# Engineering an antibody Fv against uracil-DNA glycosylase

Target, uracil-DNA glycosylase: MTTCKWFAVCPMRRYYEQGKLDQKWIENYCKGDNQNCQRYQMEENGEPHPDYMLPDGSLDESLKKNI

Starting Fv, numbered sequentially along VH and along VL: VH: QVQLVQSGAEVKKPGASVKVSCKAFGYTFTRFGIHWVRQAPGQGLEWVGWIFGYNGNTNYAQKFQGRVTMTRDTSISTAYMELSRLRSDDTAVYYCARVDPGRNALAIWGQGTMVTVSS VL: DIQMTQSPSSVSASVGDRVTIACRASESVDNKLNWYQQRPGKAPQLLIYAASNLESGVPSRFSGSGSGTDFTLTINSLQPEDFATYYCQQFYDFPYTFGGGTKLEIK

Co-folded model of the target and the binder:
Amino acid sequence: MTTCKWFAVCPMRRYYEQGKLDQKWIENYCKGDNQNCQRYQMEENGEPHPDYMLPDGSLDESLKKNI
Amino acid sequence: QVQLVQSGAEVKKPGASVKVSCKAFGYTFTRFGIHWVRQAPGQGLEWVGWIFGYNGNTNYAQKFQGRVTMTRDTSISTAYMELSRLRSDDTAVYYCARVDPGRNALAIWGQGTMVTVSS
Amino acid sequence: DIQMTQSPSSVSASVGDRVTIACRASESVDNKLNWYQQRPGKAPQLLIYAASNLESGVPSRFSGSGSGTDFTLTINSLQPEDFATYYCQQFYDFPYTFGGGTKLEIK
Repeated sequence: MTTCKWFAVCPMRRYYEQGKLDQKWIENYCKGDNQNCQRYQMEENGEPHPDYMLPDGSLDESLKKNI
Repeated sequence: QVQLVQSGAEVKKPGASVKVSCKAFGYTFTRFGIHWVRQAPGQGLEWVGWIFGYNGNTNYAQKFQGRVTMTRDTSISTAYMELSRLRSDDTAVYYCARVDPGRNALAIWGQGTMVTVSS
Repeated sequence: DIQMTQSPSSVSASVGDRVTIACRASESVDNKLNWYQQRPGKAPQLLIYAASNLESGVPSRFSGSGSGTDFTLTINSLQPEDFATYYCQQFYDFPYTFGGGTKLEIK
């Protein structure tokens, strides 16, 4: 599977389309190695995760919505 | 049959460290995270942090940054929380907990571990 | 951090009463709000997830409502086993903070 089944509803797609996220994240995870995406693994188990968690599990607070 | 079983009560002096264990039964440990929640006597619940069983990634509440370390040993399906430089206001019951699949809520709780810090 | 404020901090009520407990978030948490019951000496138990969904085995006299910042737990026709402490918790953003709790005591 080359595209993550969650891609259409994932914040990573939206941040990328807004110009806020490097294309490499999409290429390496969303359209690549989905199984190693922490967001994917957490979603599959219903584990809550914030929108600004990157696929490697790191948090990019610059992606947070304005307060 | 899903169950979390915690290590026994601990009594510590200020400045020491404590390591609480949480052994998982009845599920594939690496598929879920373990949340840690504490409760001082007569007080409310306080989220301490989380560790993901799959890769060991962690997130800690800011007040515990630098004092808490969460680890896991996947070979024995066990998560650990270590709290260092203990002080009297760290006296609390420490719980481990896991989400229900598909429900973003803490449905499975350990029995709690009382940690008493006294001089 | 998202602050969760519960009110009241305690309430006295009789068996058969209706009780309402409020939980307010300092910023929107969408519907990512859970309610827990804790009896003395016991671990918390999940009652309601995603603001309004009852966990399996929870009596229908419990209900939850709200979204965004304002949430309510309602207990209809209190039973003796309902005298406990109730906590809300947001699951929207790290750290996943709890409200301060509401102690429900028998009158």

All structures and outcomes were predicted by computation, and none was measured at the bench.

## The VH loops

The first candidate had isoleucine in place of VH Val99, in CDR-H3. The starting design served as the template, the best design so far, but it had no reliable pose, so its contacts were unknown. With isoleucine in place, the binder was predicted to underperform the template. Its pose was also uncertain, leaving the loss unexplained.

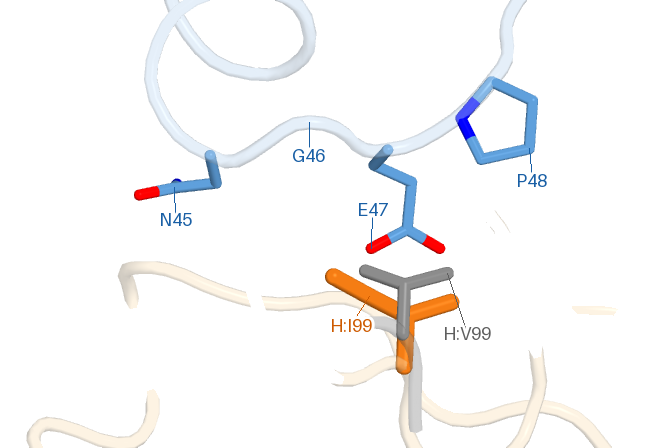
Isoleucine (new, orange) in place of VH Val99 (old, gray), with target Asn45 to Pro48 (blue). These views use one predicted model apiece and draw its polar contacts as dashes; only those that persist from model to model count as bonds in the text.

Asparagine in place of VH Asp100 removed a negative charge from CDR-H3. This candidate was expected to attach about as firmly as the template and was not kept. Neither residue could be assigned a partner.

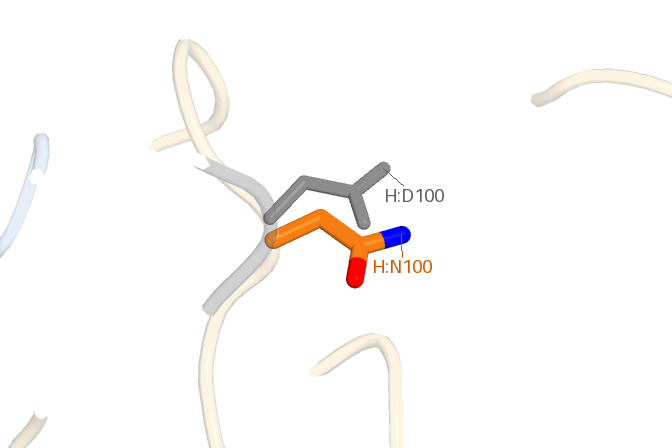
Asparagine in place of VH Asp100, with no target residue close enough to draw.

Next came leucine in place of VH Trp50 (CDR-H2), arginine in place of VH Val99 and glutamine in place of VL Phe91 (CDR-L3). Under these mutations, computed affinity moved downward. No dependable pose emerged, and no single mutation could be blamed.

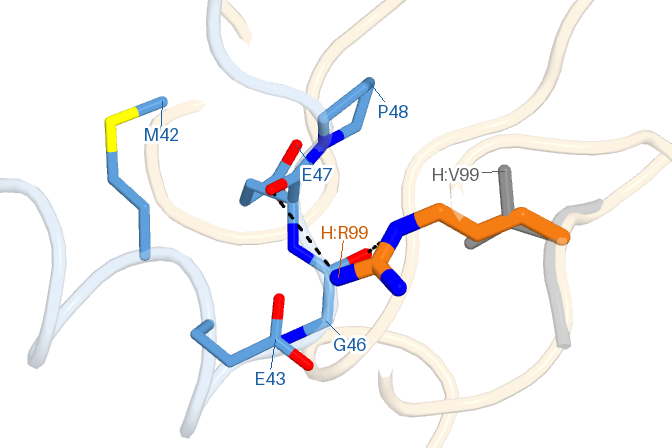
Arginine in place of VH Val99, with the old binder overlaid on the new pose, near target Met42, Glu43 and Glu47.

Glutamine in place of VH Phe52 exchanged an aromatic ring in CDR-H2 for a polar amide. With it introduced, predicted affinity fell. The ring may have supplied useful nonpolar surface, though neither pose was firm enough to show this.

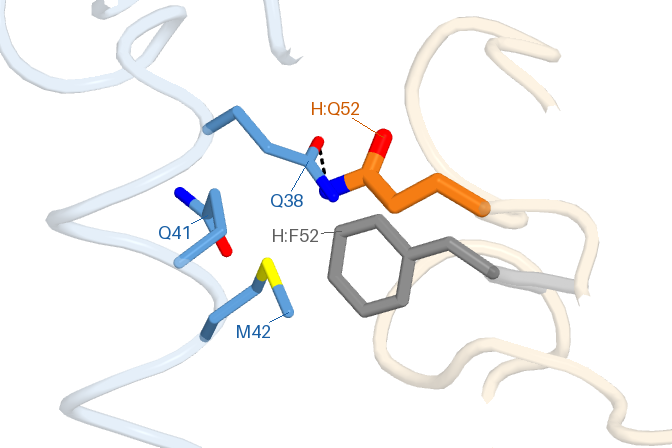
Glutamine in place of VH Phe52, with target Gln38, Gln41 and Met42.

Histidine in place of VH Asn59 put a larger polar side chain into CDR-H2. In the model, the change seemed to do little. The pose stayed unresolved, and asparagine was retained.

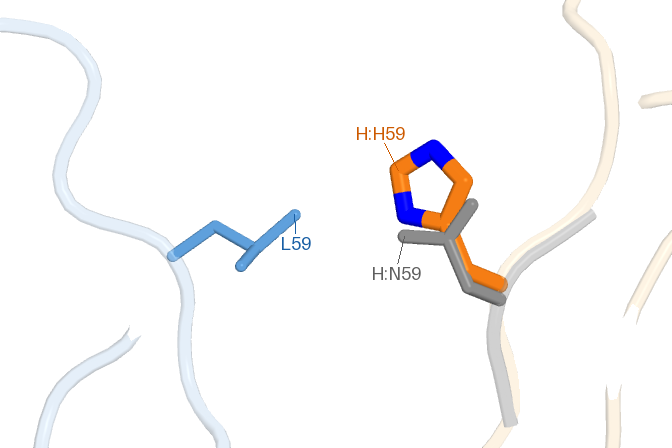
Histidine in place of VH Asn59, with target Leu59.

Another candidate combined alanine in place of VH Trp50 and histidine in place of VH Asn57, both in CDR-H2, with serine in place of VH Gly102 in CDR-H3. The set was predicted to be detrimental to binding, with no trustworthy pose to explain why.

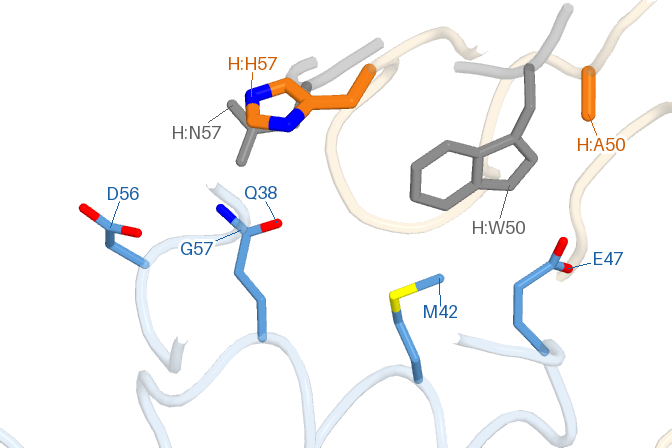
Histidine in place of VH Asn57 and alanine in place of VH Trp50, with target Gln38, Met42 and Glu47.

Arginine in place of VH Asn104, whose contacts were likewise unknown, gave CDR-H3 a long, positive side chain. With arginine in place, the modelled binder appeared to outbind the starting design, and it became the template. A credible pose emerged, in which VH Arg104 formed a salt bridge with target Glu43 and rested against target Gly46. Gaining a hold on this stretch of the target probably helped to settle the complex.

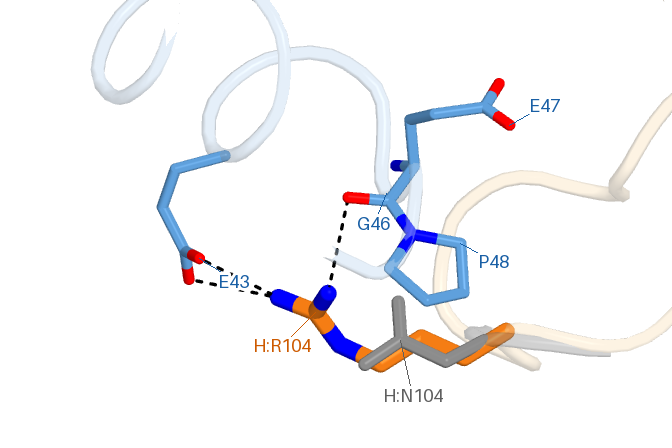
Arginine in place of VH Asn104, with target Glu43 and Gly46 to Pro48.

## CDR-L3 and target Pro48

Methionine in place of VL Tyr96 removed a ring that lay against target Pro48 and a hydrogen bond to that proline's backbone. Carrying methionine, the binder was expected to attach far less firmly. The pose became uncertain again, suggesting that a flexible, nonpolar chain could not stand in for tyrosine.

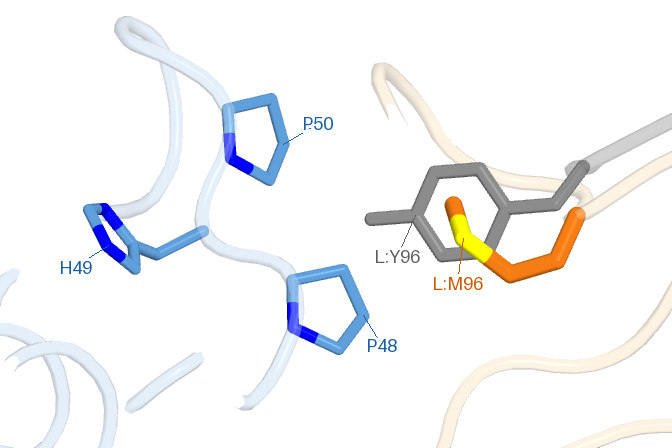
Methionine in place of VL Tyr96, with target Pro48, His49 and Pro50.

Glutamine in place of VL Tyr96 put a hydrogen-bonding amide at the same contact. Under this mutation, predicted affinity moved downward, and the pose was again unreliable. Neither polarity nor hydrophobicity alone seemed sufficient. Tyrosine probably suited the site because aromatic rings stack well on proline and its ring holds a hydroxyl in position.

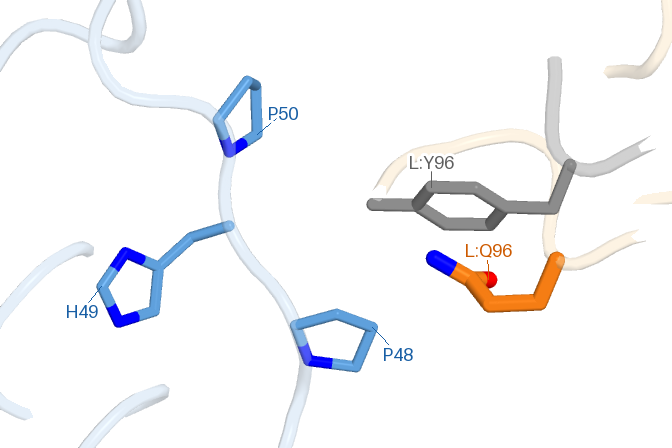
Glutamine in place of VL Tyr96, with target Pro48, His49 and Pro50.

## Across the VH and VL surface

The next candidate had lysine in place of VH Arg31 (CDR-H1), leucine in place of VH Asn57 and isoleucine in place of VH Val99. The arginine had touched target Asn45 and hydrogen-bonded to it through its own backbone. The asparagine had hydrogen-bonded to target Gln38, and the valine had leaned on target Glu47. With these mutations introduced, computed affinity rose, and all three entered the template.

Lysine now lay against target Asn45 and leucine against Gln38, without the earlier hydrogen bonds, while isoleucine reached target Pro48 as well as Glu47. VH Phe52 traded contact with target Gln38 for Glu47, VH Arg104 gained a hydrogen bond to the target Gly46 backbone, and VH Tyr54 lost one to target Asn36. A closer fit around the target loop may explain the gain. No mutation could take the credit alone, and the same isoleucine had been unfavorable in the starting design.

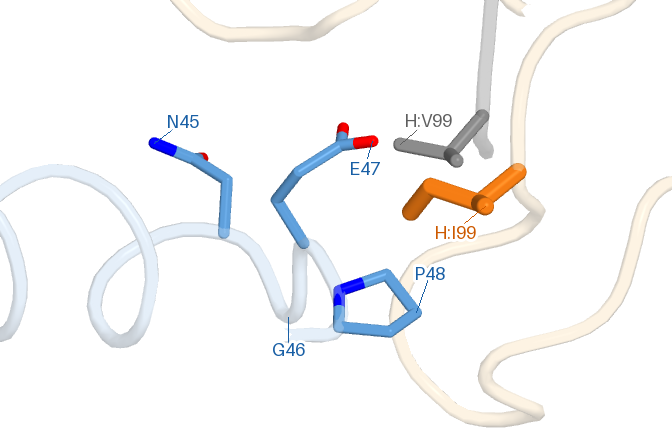
Isoleucine in place of VH Val99, with target Asn45 to Pro48.

Isoleucine in place of VL Phe91 replaced another ring that met target Pro48. The change seemed to help predicted binding and was carried forward. Isoleucine touched the same proline, so the contacts did not explain the gain, although a smaller, branched side chain may have fitted more comfortably.

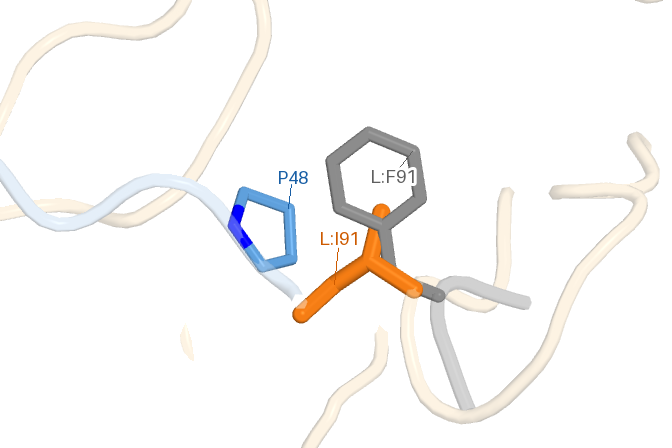
Isoleucine in place of VL Phe91, with target Pro48.

Isoleucine in place of VH Leu57 was then combined with phenylalanine in place of VL Tyr92 and alanine in place of VL Tyr96. The leucine had rested on target Gln38, VL Tyr92 had grazed target Pro50, and VL Tyr96 had held target Pro48. Relative to the template, the set was predicted to be highly detrimental, and no reliable pose remained. Losing VL Tyr96 was the likeliest cause, given the single mutations there, but the other changes may have contributed.

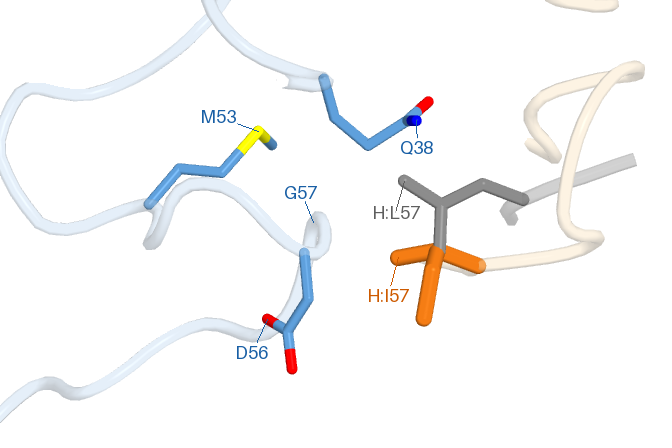
Isoleucine in place of VH Leu57, with target Gln38, Met53, Asp56 and Gly57.

Tryptophan in place of VL Phe94 enlarged a CDR-L3 ring that sat against target Pro50. With tryptophan in place, the binder was predicted roughly to match the template, which kept phenylalanine. The larger ring reached target Met53 and Leu59 as well as Pro50, but wider contact brought no evident benefit.

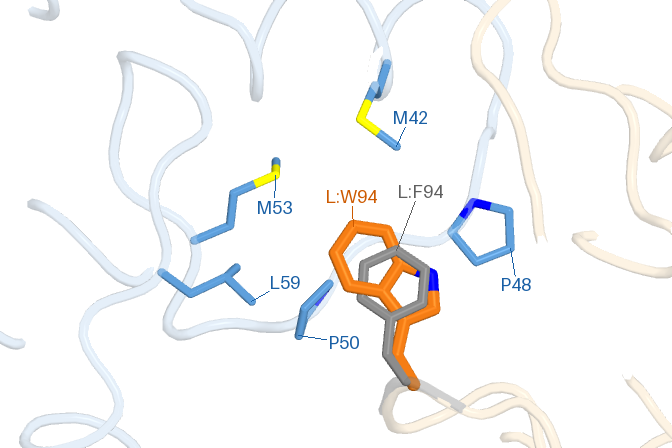
Tryptophan in place of VL Phe94, with target Pro50, Met53 and Leu59.

## Around target Asn45 and Gly46

Serine in place of VH Arg104 shortened the residue that paired with target Glu43, touched Gly46 and hydrogen-bonded to that glycine's backbone. Carrying serine, the binder was expected to attach more firmly, and it became the template. The salt bridge disappeared, but serine kept the hydrogen bond and met target Pro48. VH Ile99 traded contact with target Pro48 for Gly46, and VH Gly102 formed a backbone-to-backbone hydrogen bond with target Asn45. The small side chain probably let CDR-H3 settle against the target loop, which in this template seemed worth more than the charge pair.

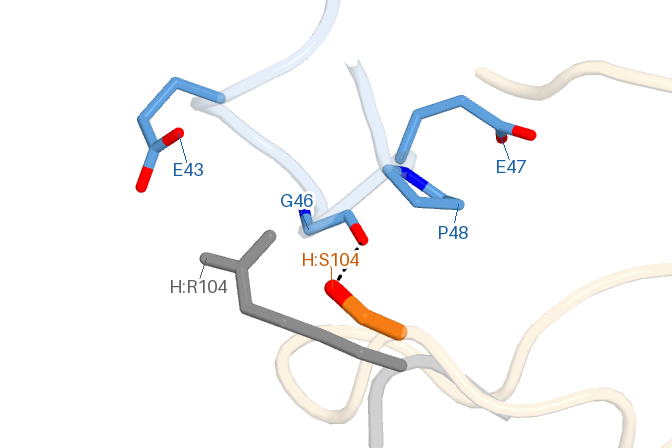
Serine in place of VH Arg104, with target Glu43 and Gly46 to Pro48.

A further candidate had isoleucine in place of VH Phe52, leucine in place of VH Gly102 and arginine in place of VL Tyr92. The phenylalanine had covered target Gln41, Met42 and Glu47, the glycine had bonded to target Asn45, and the tyrosine had brushed target Pro50 and Asp51. Under these mutations, computed affinity moved sharply downward.

Isoleucine retained only target Glu47, leucine had no lasting contact, and arginine just reached target Pro50. VH Trp50, Ile99 and Ser104 lost their packing against target Glu47, Gly46 and Pro48, respectively. A hydrogen bond from the VH Lys31 backbone to target Asn45 and contact between VL Phe94 and target Leu59 did not compensate. The VH mutations plausibly loosened the fit around the loop, though neither was tested alone.

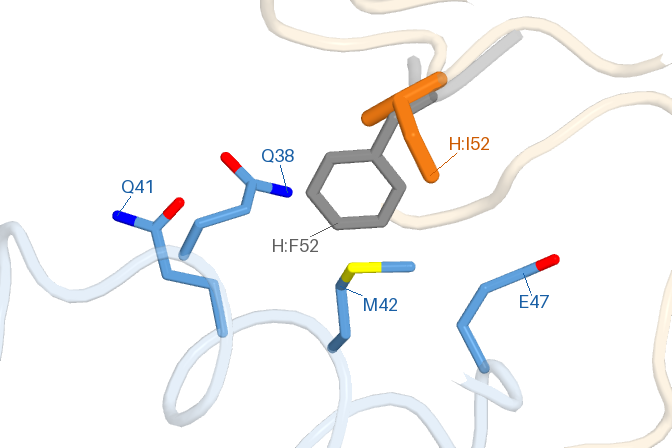
Isoleucine in place of VH Phe52, with target Gln38, Gln41, Met42 and Glu47.

Tyrosine in place of VH Phe32 added a hydroxyl to a CDR-H1 ring lying against target Asn45. With it introduced, predicted affinity held about steady, and the template was unchanged. The ring kept its contact and the VH Lys31 backbone gained a hydrogen bond to the same asparagine, but the hydroxyl found no apparent partner.

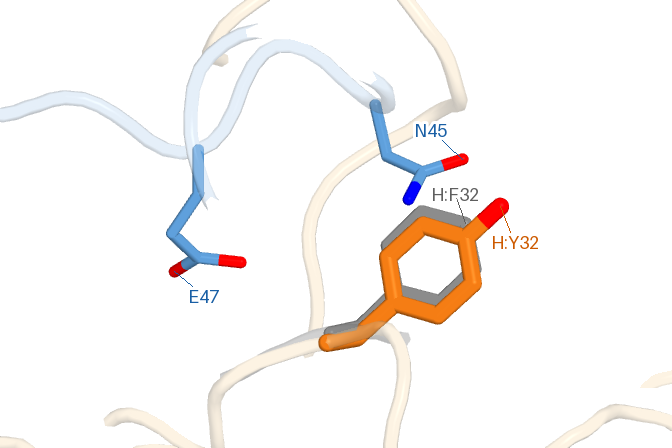
Tyrosine in place of VH Phe32, with target Asn45 and Glu47.

## The interface as a whole

The best design was: VH: QVQLVQSGAEVKKPGASVKVSCKAFGYTFTKFGIHWVRQAPGQGLEWVGWIFGYNGLTNYAQKFQGRVTMTRDTSISTAYMELSRLRSDDTAVYYCARIDPGRSALAIWGQGTMVTVSS VL: DIQMTQSPSSVSASVGDRVTIACRASESVDNKLNWYQQRPGKAPQLLIYAASNLESGVPSRFSGSGSGTDFTLTINSLQPEDFATYYCQQIYDFPYTFGGGTKLEIK

It carried the mutations to VH Lys31, Leu57, Ile99 and Ser104 and to VL Ile91. It was predicted to bind far better than the start, with moderate confidence in the modelled interface.

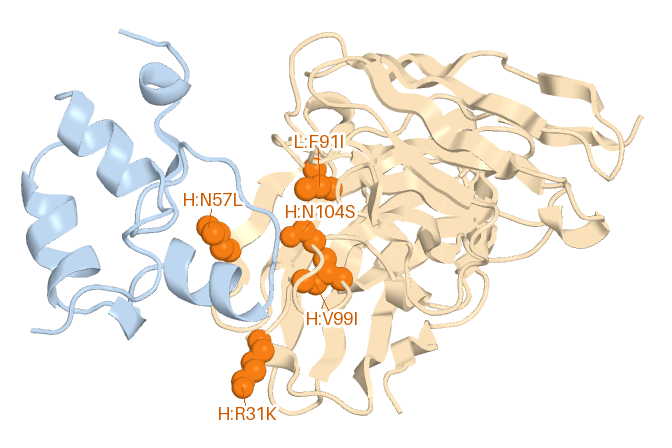
The final complex, with the target pale blue, the binder pale orange and the side chains that differ from the start as orange spheres.

The predictions favored a close fit around the target loop from Gly46 to Pro50. Target Glu47 received hydrogen bonds from VH His35, Trp50 and the Gly33 backbone, with VH Phe52 and Ile99 packed beside it. Target Pro48 was best served by tyrosine at VL 96 and a branched aliphatic residue at VL 91. In CDR-H3, glycine at VH 102 and a small polar residue at VH 104 allowed hydrogen bonds to the target backbone.

Around this core, VH Phe32 met target Asn45, VH Asn55 and Leu57 met target Gln38, and VL Phe94 covered target Pro50 and Met53. The acidic VL Asp93, never varied, engaged target Tyr52 and Lys64.

The predictions gave no reason to enlarge the rings at VH 32 or VL 94. They argued against replacing VL Tyr96 or VH Phe52 and, on the weaker evidence of combined mutations, against shrinking VH Trp50 or adding a side chain at VH Gly102.